# Substitutions in a nanobody against a Pseudomonas DUF3630 protein

The target is a DUF3630 domain-containing protein from Pseudomonas.

Target sequence: MKQLEFEKVGDINSFFPYLCVYFKGESEPFMDVGISEKGVIEFTFYPSKKNVVLSISQWEELSARAQVFLMAELRNKEFE

Starting nanobody, numbered sequentially rather than by an antibody scheme: QVQLQESGGGLVQAGGSLRLSCAASGSDGIIFLMGWYRQAPGKEREFVAGIYLSGRALYADSVKGRFTISRDNAKNTVYLQMNSLKPEDTAVYYCAVNVLVFRLGPSLVVKMYDYWGQGTQVTVSS

Here is the predicted structure of the unmutated complex.
Amino acid sequence: MKQLEFEKVGDINSFFPYLCVYFKGESEPFMDVGISEKGVIEFTFYPSKKNVVLSISQWEELSARAQVFLMAELRNKEFE
Amino acid sequence: QVQLQESGGGLVQAGGSLRLSCAASGSDGIIFLMGWYRQAPGKEREFVAGIYLSGRALYADSVKGRFTISRDNAKNTVYLQMNSLKPEDTAVYYCAVNVLVFRLGPSLVVKMYDYWGQGTQVTVSS
């Protein structure tokens, strides 16, 4: 089971940045965590010819990290 | 739209016990995380306990060892057993759930929504 790595990426055309998610050792993300205009967390899994398999613990890690990301970004908007 | 029904609150003496229940209905998705928050008068809402669909539980430090969370996935119901209650546990307790909704397309998009109950009062007298 490969470890997940996270990278926040700015998007000048979006209200929020997004959080790219990688399997450790891979150069391309397989998904990202975004925030909709209404403040809804969205997990976008990129099209791939290979199956992406996540364990239950990786899903729990994703959901927890996504909530941290949302709260941090909402706080950032409060101070802008 | 998910609807949450809390029950089990009330008045109890310090050192006593209460069991909260929250039943979820009307979900169009997977109820991934269920739990409770609480809010005392004049304070911000704070996390108490949560439980994932897997059964993995999380607790705030202030309730560890005294409160036990569990869930019945067949009934979409979460329970909070509150033992050794203290006056500082007095608050309105809110049930909350995270629901995952899957949208298929060129990319799979999973949306995560939060739903909240109306709250149930827990009062611990000294």

All structures and binding outcomes described here are computed predictions, not measurements.

## Y52F

The Y52F variant is expected to be a much weaker binder than the starting nanobody, which remains the parent sequence. Y52, in the binder's CDR2, rests against E60 on a target helix, and phenylalanine keeps that contact. The missing hydroxyl may matter beside the charged glutamate, but the contacts do not explain so large an effect.

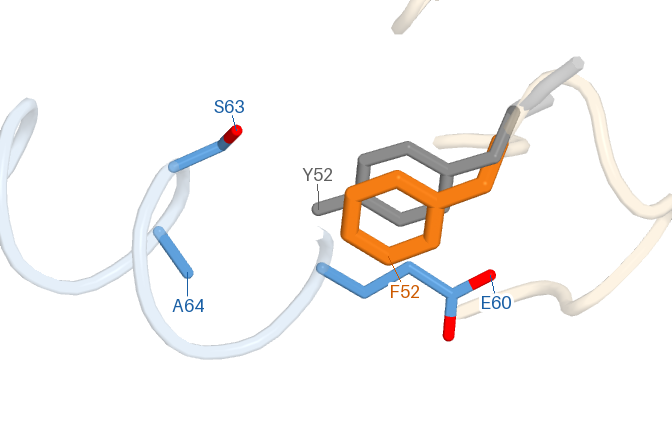
Y52F beside target E60, S63 and A64, with the old side chain in gray, the new one in orange and target residues in blue. Dashes in these pictures mark polar contacts in a single prediction; the text counts only contacts that most of the models share.

## V110L

V110L, in CDR3, is predicted to be very damaging. V110 forms a backbone hydrogen bond with F43 on a target strand, while its side chain nestles against target F43, F45 and W59. With leucine, the nanobody can no longer be placed reliably on the target. This aromatic cluster may have little room for a longer side chain.

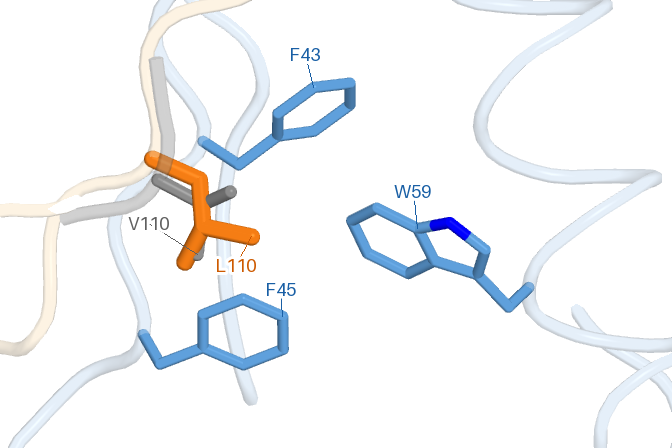
V110L with target residues F43, F45 and W59.

## M112I

Predicted binding is sharply reduced by M112I. In the parent sequence, this CDR3 methionine pairs its backbone with target I41 and lays its side chain against target I41, F43 and Q67. The variant has no dependable bound structure. Isoleucine is also hydrophobic, but it branches next to the backbone and probably cannot follow the path of a flexible methionine.

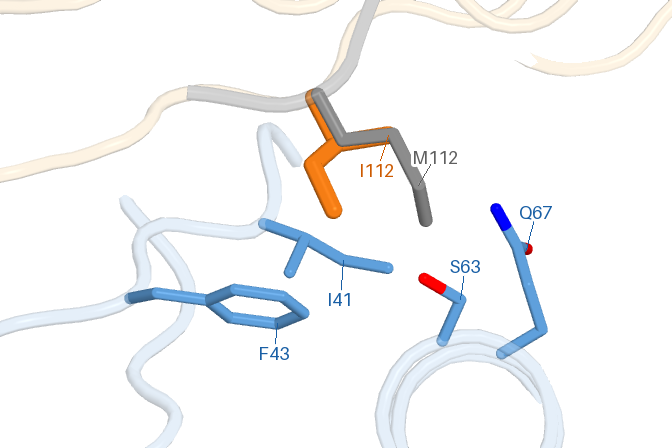
M112I with target residues I41, F43, S63 and Q67.

## R56L

R56L brings a predicted loss. The CDR2 arginine lies against target E60 and forms a salt bridge with it. Leucine still touches the glutamate but has no charge to offer, so the missing salt bridge is the likely cause.

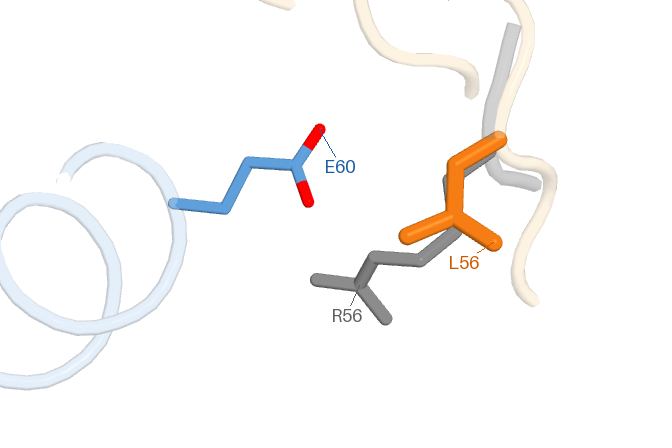
R56L beside target E60.

## L100I

The CDR3 substitution L100I is predicted to be very harmful. L100 leans on target W59, whereas the isoleucine variant has no well-defined position on the target. Because the two residues are isomers, the result suggests that shape matters here as well as hydrophobicity.

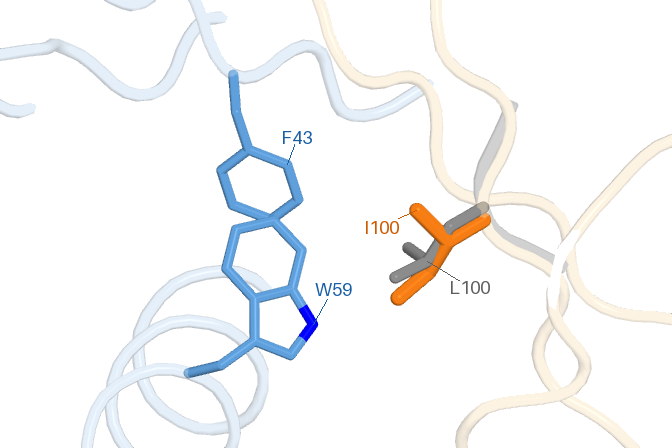
L100I with target residues F43 and W59.

## Y52K

Y52K gives a large predicted loss. A lysine might seem a natural partner for target E60, which the tyrosine contacts, yet the modelled complex becomes uncertain. Taken with Y52F, this suggests that neither a positive charge nor a bare ring can stand in for tyrosine.

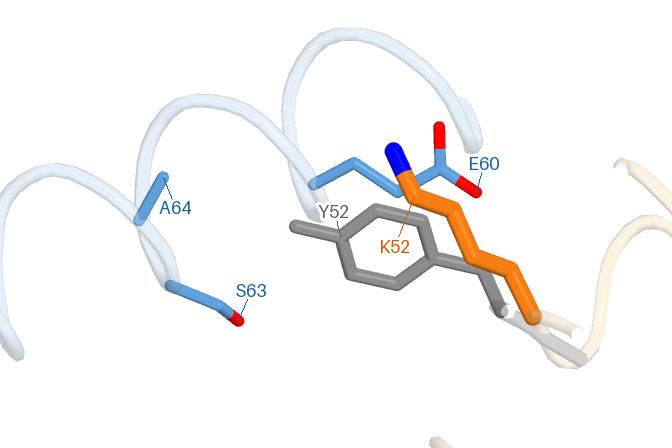
Y52K with target residues E60, S63 and A64.

## V110K

With V110K, the nanobody is expected to be a far weaker binder. No convincing arrangement replaces the fit of valine against target F43, F45 and W59. Lysine is long and charged, and shielding it from water among these rings would probably be costly.

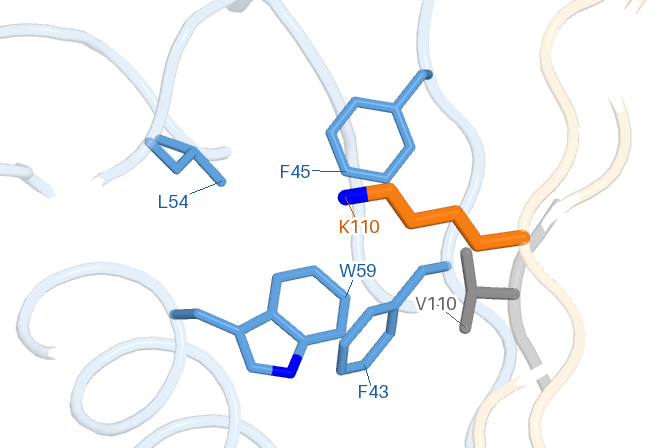
V110K with target residues F43, F45, L54 and W59.

## V109G

V109G greatly reduces predicted binding. V109 sits against target T44, between binder L108 and V110, both of which hydrogen-bond to the target backbone. With glycine, the binding mode is unresolved. Removing the side chain may both forfeit the contact and loosen a stretch of CDR3 that needs to stay extended.

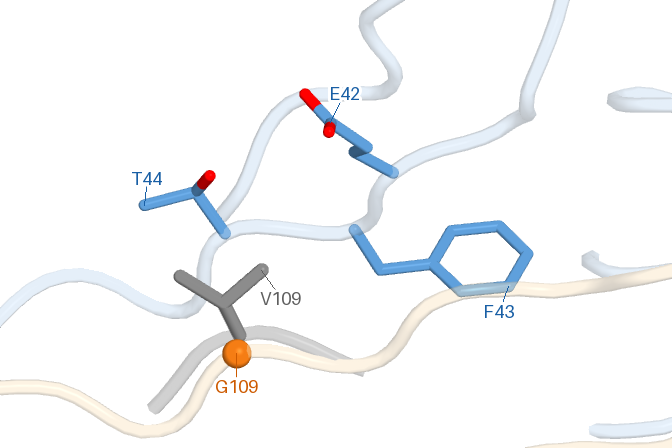
V109G with target residues E42, F43 and T44.

## Y113V

Y113V is predicted to be highly damaging. The CDR3 tyrosine lies against V40 on the target strand, and the shorter valine only grazes it. The position appears to need a side chain with more reach.

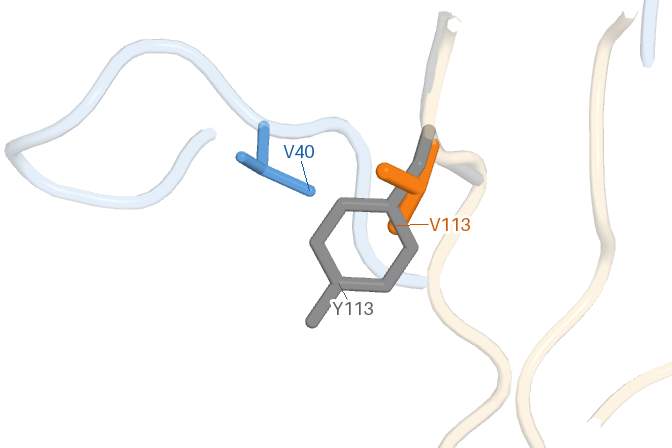
Y113V beside target V40.

## R56V

The R56V variant is expected to be a weaker binder than the parent sequence. Valine gives up the salt bridge to target E60 and hardly reaches that residue. Leucine keeps the packing and is also a predicted loss, which points to charge as the useful feature of the arginine.

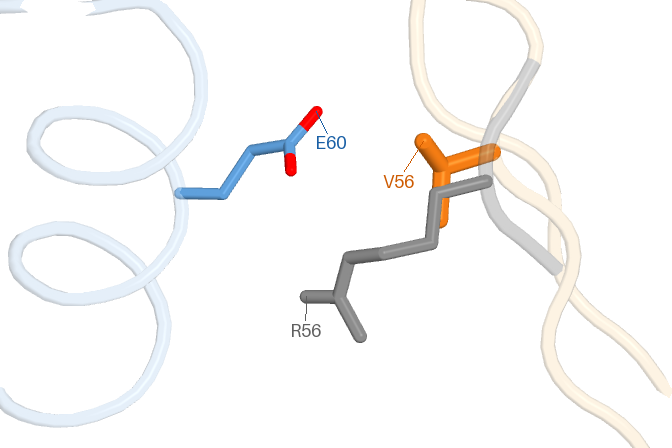
R56V beside target E60.

## M112L

M112L is predicted to be harmful, though less so than M112I. Leucine retains the backbone hydrogen bond to target I41 and the contacts with target I41, F43 and Q67, so no lost contact accounts for the decline. One reading is that an unbranched chain fits best, and that a branch disturbs less when it lies farther from the backbone.

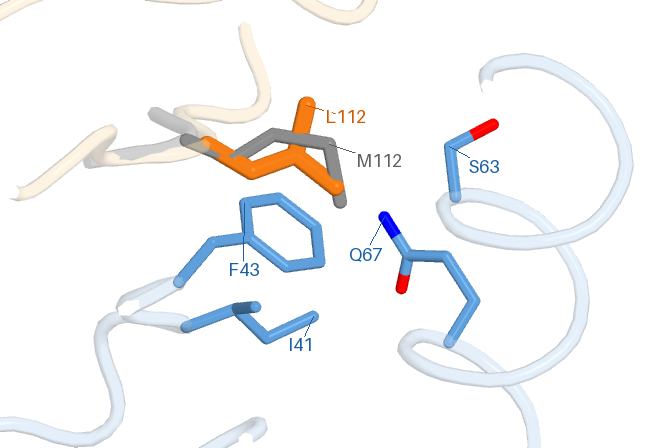
M112L with target residues I41, F43, S63 and Q67.

## V110F

A large predicted loss follows from V110F. Although another ring might seem suited to target F43, F45 and W59, the variant yields no trustworthy model of the complex. Leucine, lysine and phenylalanine differ in chemistry but are all larger than valine, making limited space the simplest common explanation.

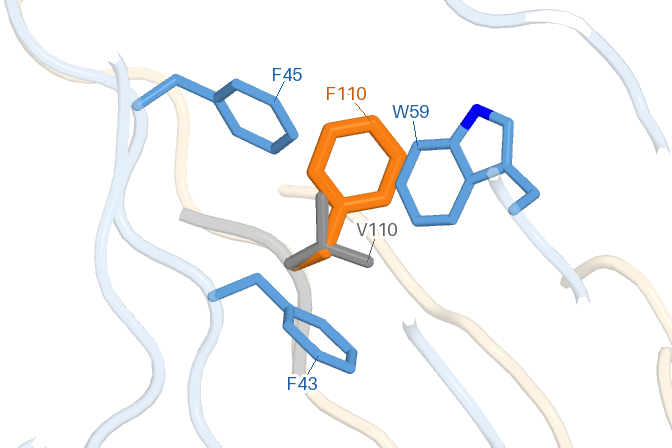
V110F with target residues F43, F45 and W59.

## D114Q

Predicted binding is improved by D114Q, and this variant becomes the parent sequence. The residue lies in CDR3 at the rim of the interface, where aspartate and glutamine alike only brush target Q67. The contacts therefore leave the gain unexplained, although removing a negative charge may help near a target surface that carries acidic residues.

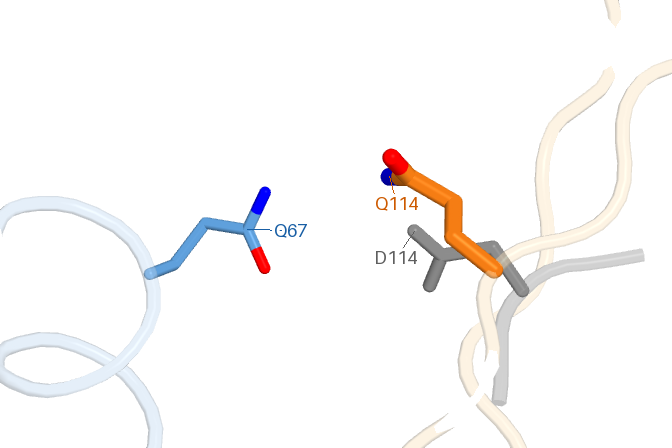
D114Q beside target Q67.

## F32H

Added to the parent sequence carrying D114Q, F32H is predicted to be very damaging and is not kept. F32, in CDR1, presses against W59, E60 and S63 of the target helix. Histidine stays against W59 and forms hydrogen bonds to W59 and S63, but gives up the packing against E60 and S63.

Elsewhere, binder V110 loses its contact with target W59, while binder E44 gains a salt bridge to target R75 and binder R56 gains packing against target E60. The new interactions apparently do not make up for the disturbed packing around the tryptophan.

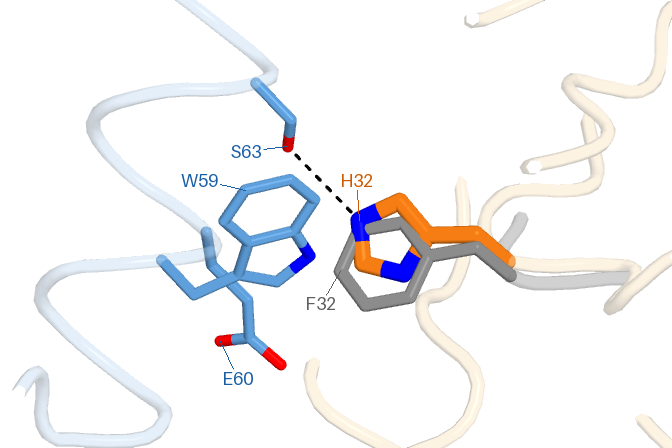
F32H with target residues W59, E60 and S63.

## S107P

S107P is predicted to be advantageous, and it joins D114Q in the parent sequence. The CDR3 serine only skims target T44, F45, Y46 and P47, whereas proline settles against T44. Proline also restricts the backbone, so it may steady the loop just before binder L108 pairs with the target strand. Either effect could contribute.

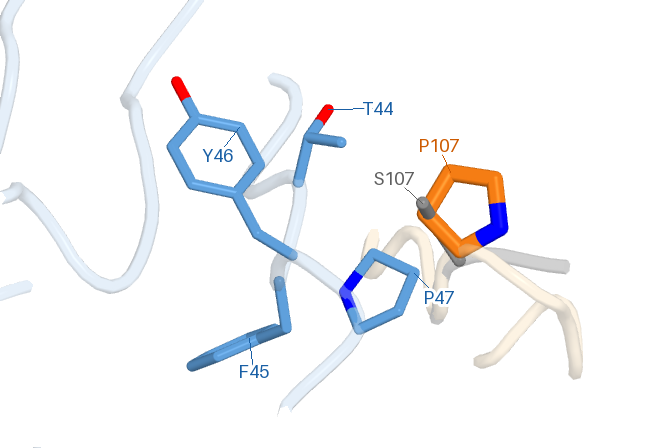
S107P with target residues T44, F45, Y46 and P47.

## S54R

S54R strongly reduces predicted binding, and the parent sequence stays as it is. The CDR2 serine donates a hydrogen bond to target E60. Arginine does not turn this into a salt bridge, and instead lies against target I56. It is probably too long to engage the glutamate from this position.

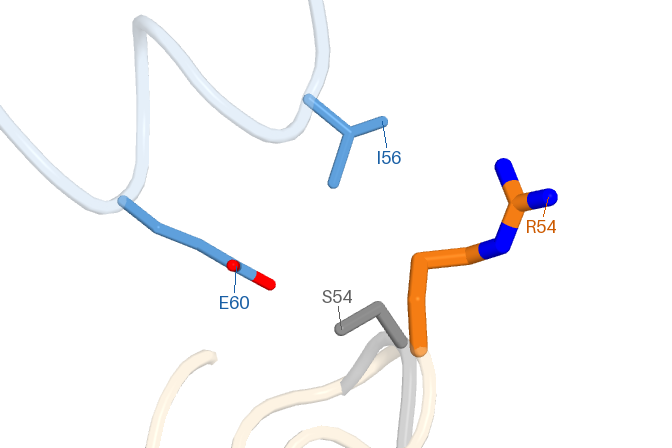
S54R with target residues I56 and E60.

## D114Q+S107P

The best design overall carries D114Q+S107P and is expected to be a much stronger binder than the starting nanobody. Its interface is modelled with confidence.

Final sequence: QVQLQESGGGLVQAGGSLRLSCAASGSDGIIFLMGWYRQAPGKEREFVAGIYLSGRALYADSVKGRFTISRDNAKNTVYLQMNSLKPEDTAVYYCAVNVLVFRLGPPLVVKMYQYWGQGTQVTVSS

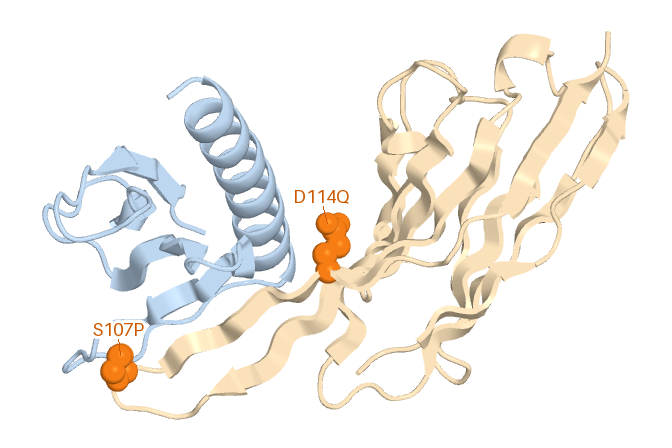
The whole final complex, with the target in pale blue, the binder in pale orange and the side chains changed by D114Q+S107P as orange spheres.

## What the target asks of a binder

The predictions favor a CDR3 that runs along the target strand, with binder L108, V110 and M112 making backbone hydrogen bonds to target F45, F43 and I41, respectively. Side-chain shape appears critical in this region. Among the residues compared, the binder does best with a small valine at 110, an unbranched methionine at 112, leucine at 100 against target W59, and a large tyrosine at 113 against target V40. Binder K111 adds a salt bridge to target E42, though no variant tests its importance. Valine is favored over glycine at binder position 109, even though its packing against target T44 is not retained in the final model.

At the target helix, the predictions favor a nonpolar ring at binder position 32, along with a CDR2 that surrounds target E60: Y52 for packing, S54 for a hydrogen bond and R56 for a salt bridge.

The binder changes they disfavor are added bulk at 110 or 54, branching at 112, isoleucine at 100, a shorter side chain at 109 or 113, a polar ring at 32, and loss of the tyrosine at 52 or the charge at 56. The predicted gains come from positions that initially make only marginal contact, with proline at 107 and a neutral glutamine at 114, while the central residues are left as they are.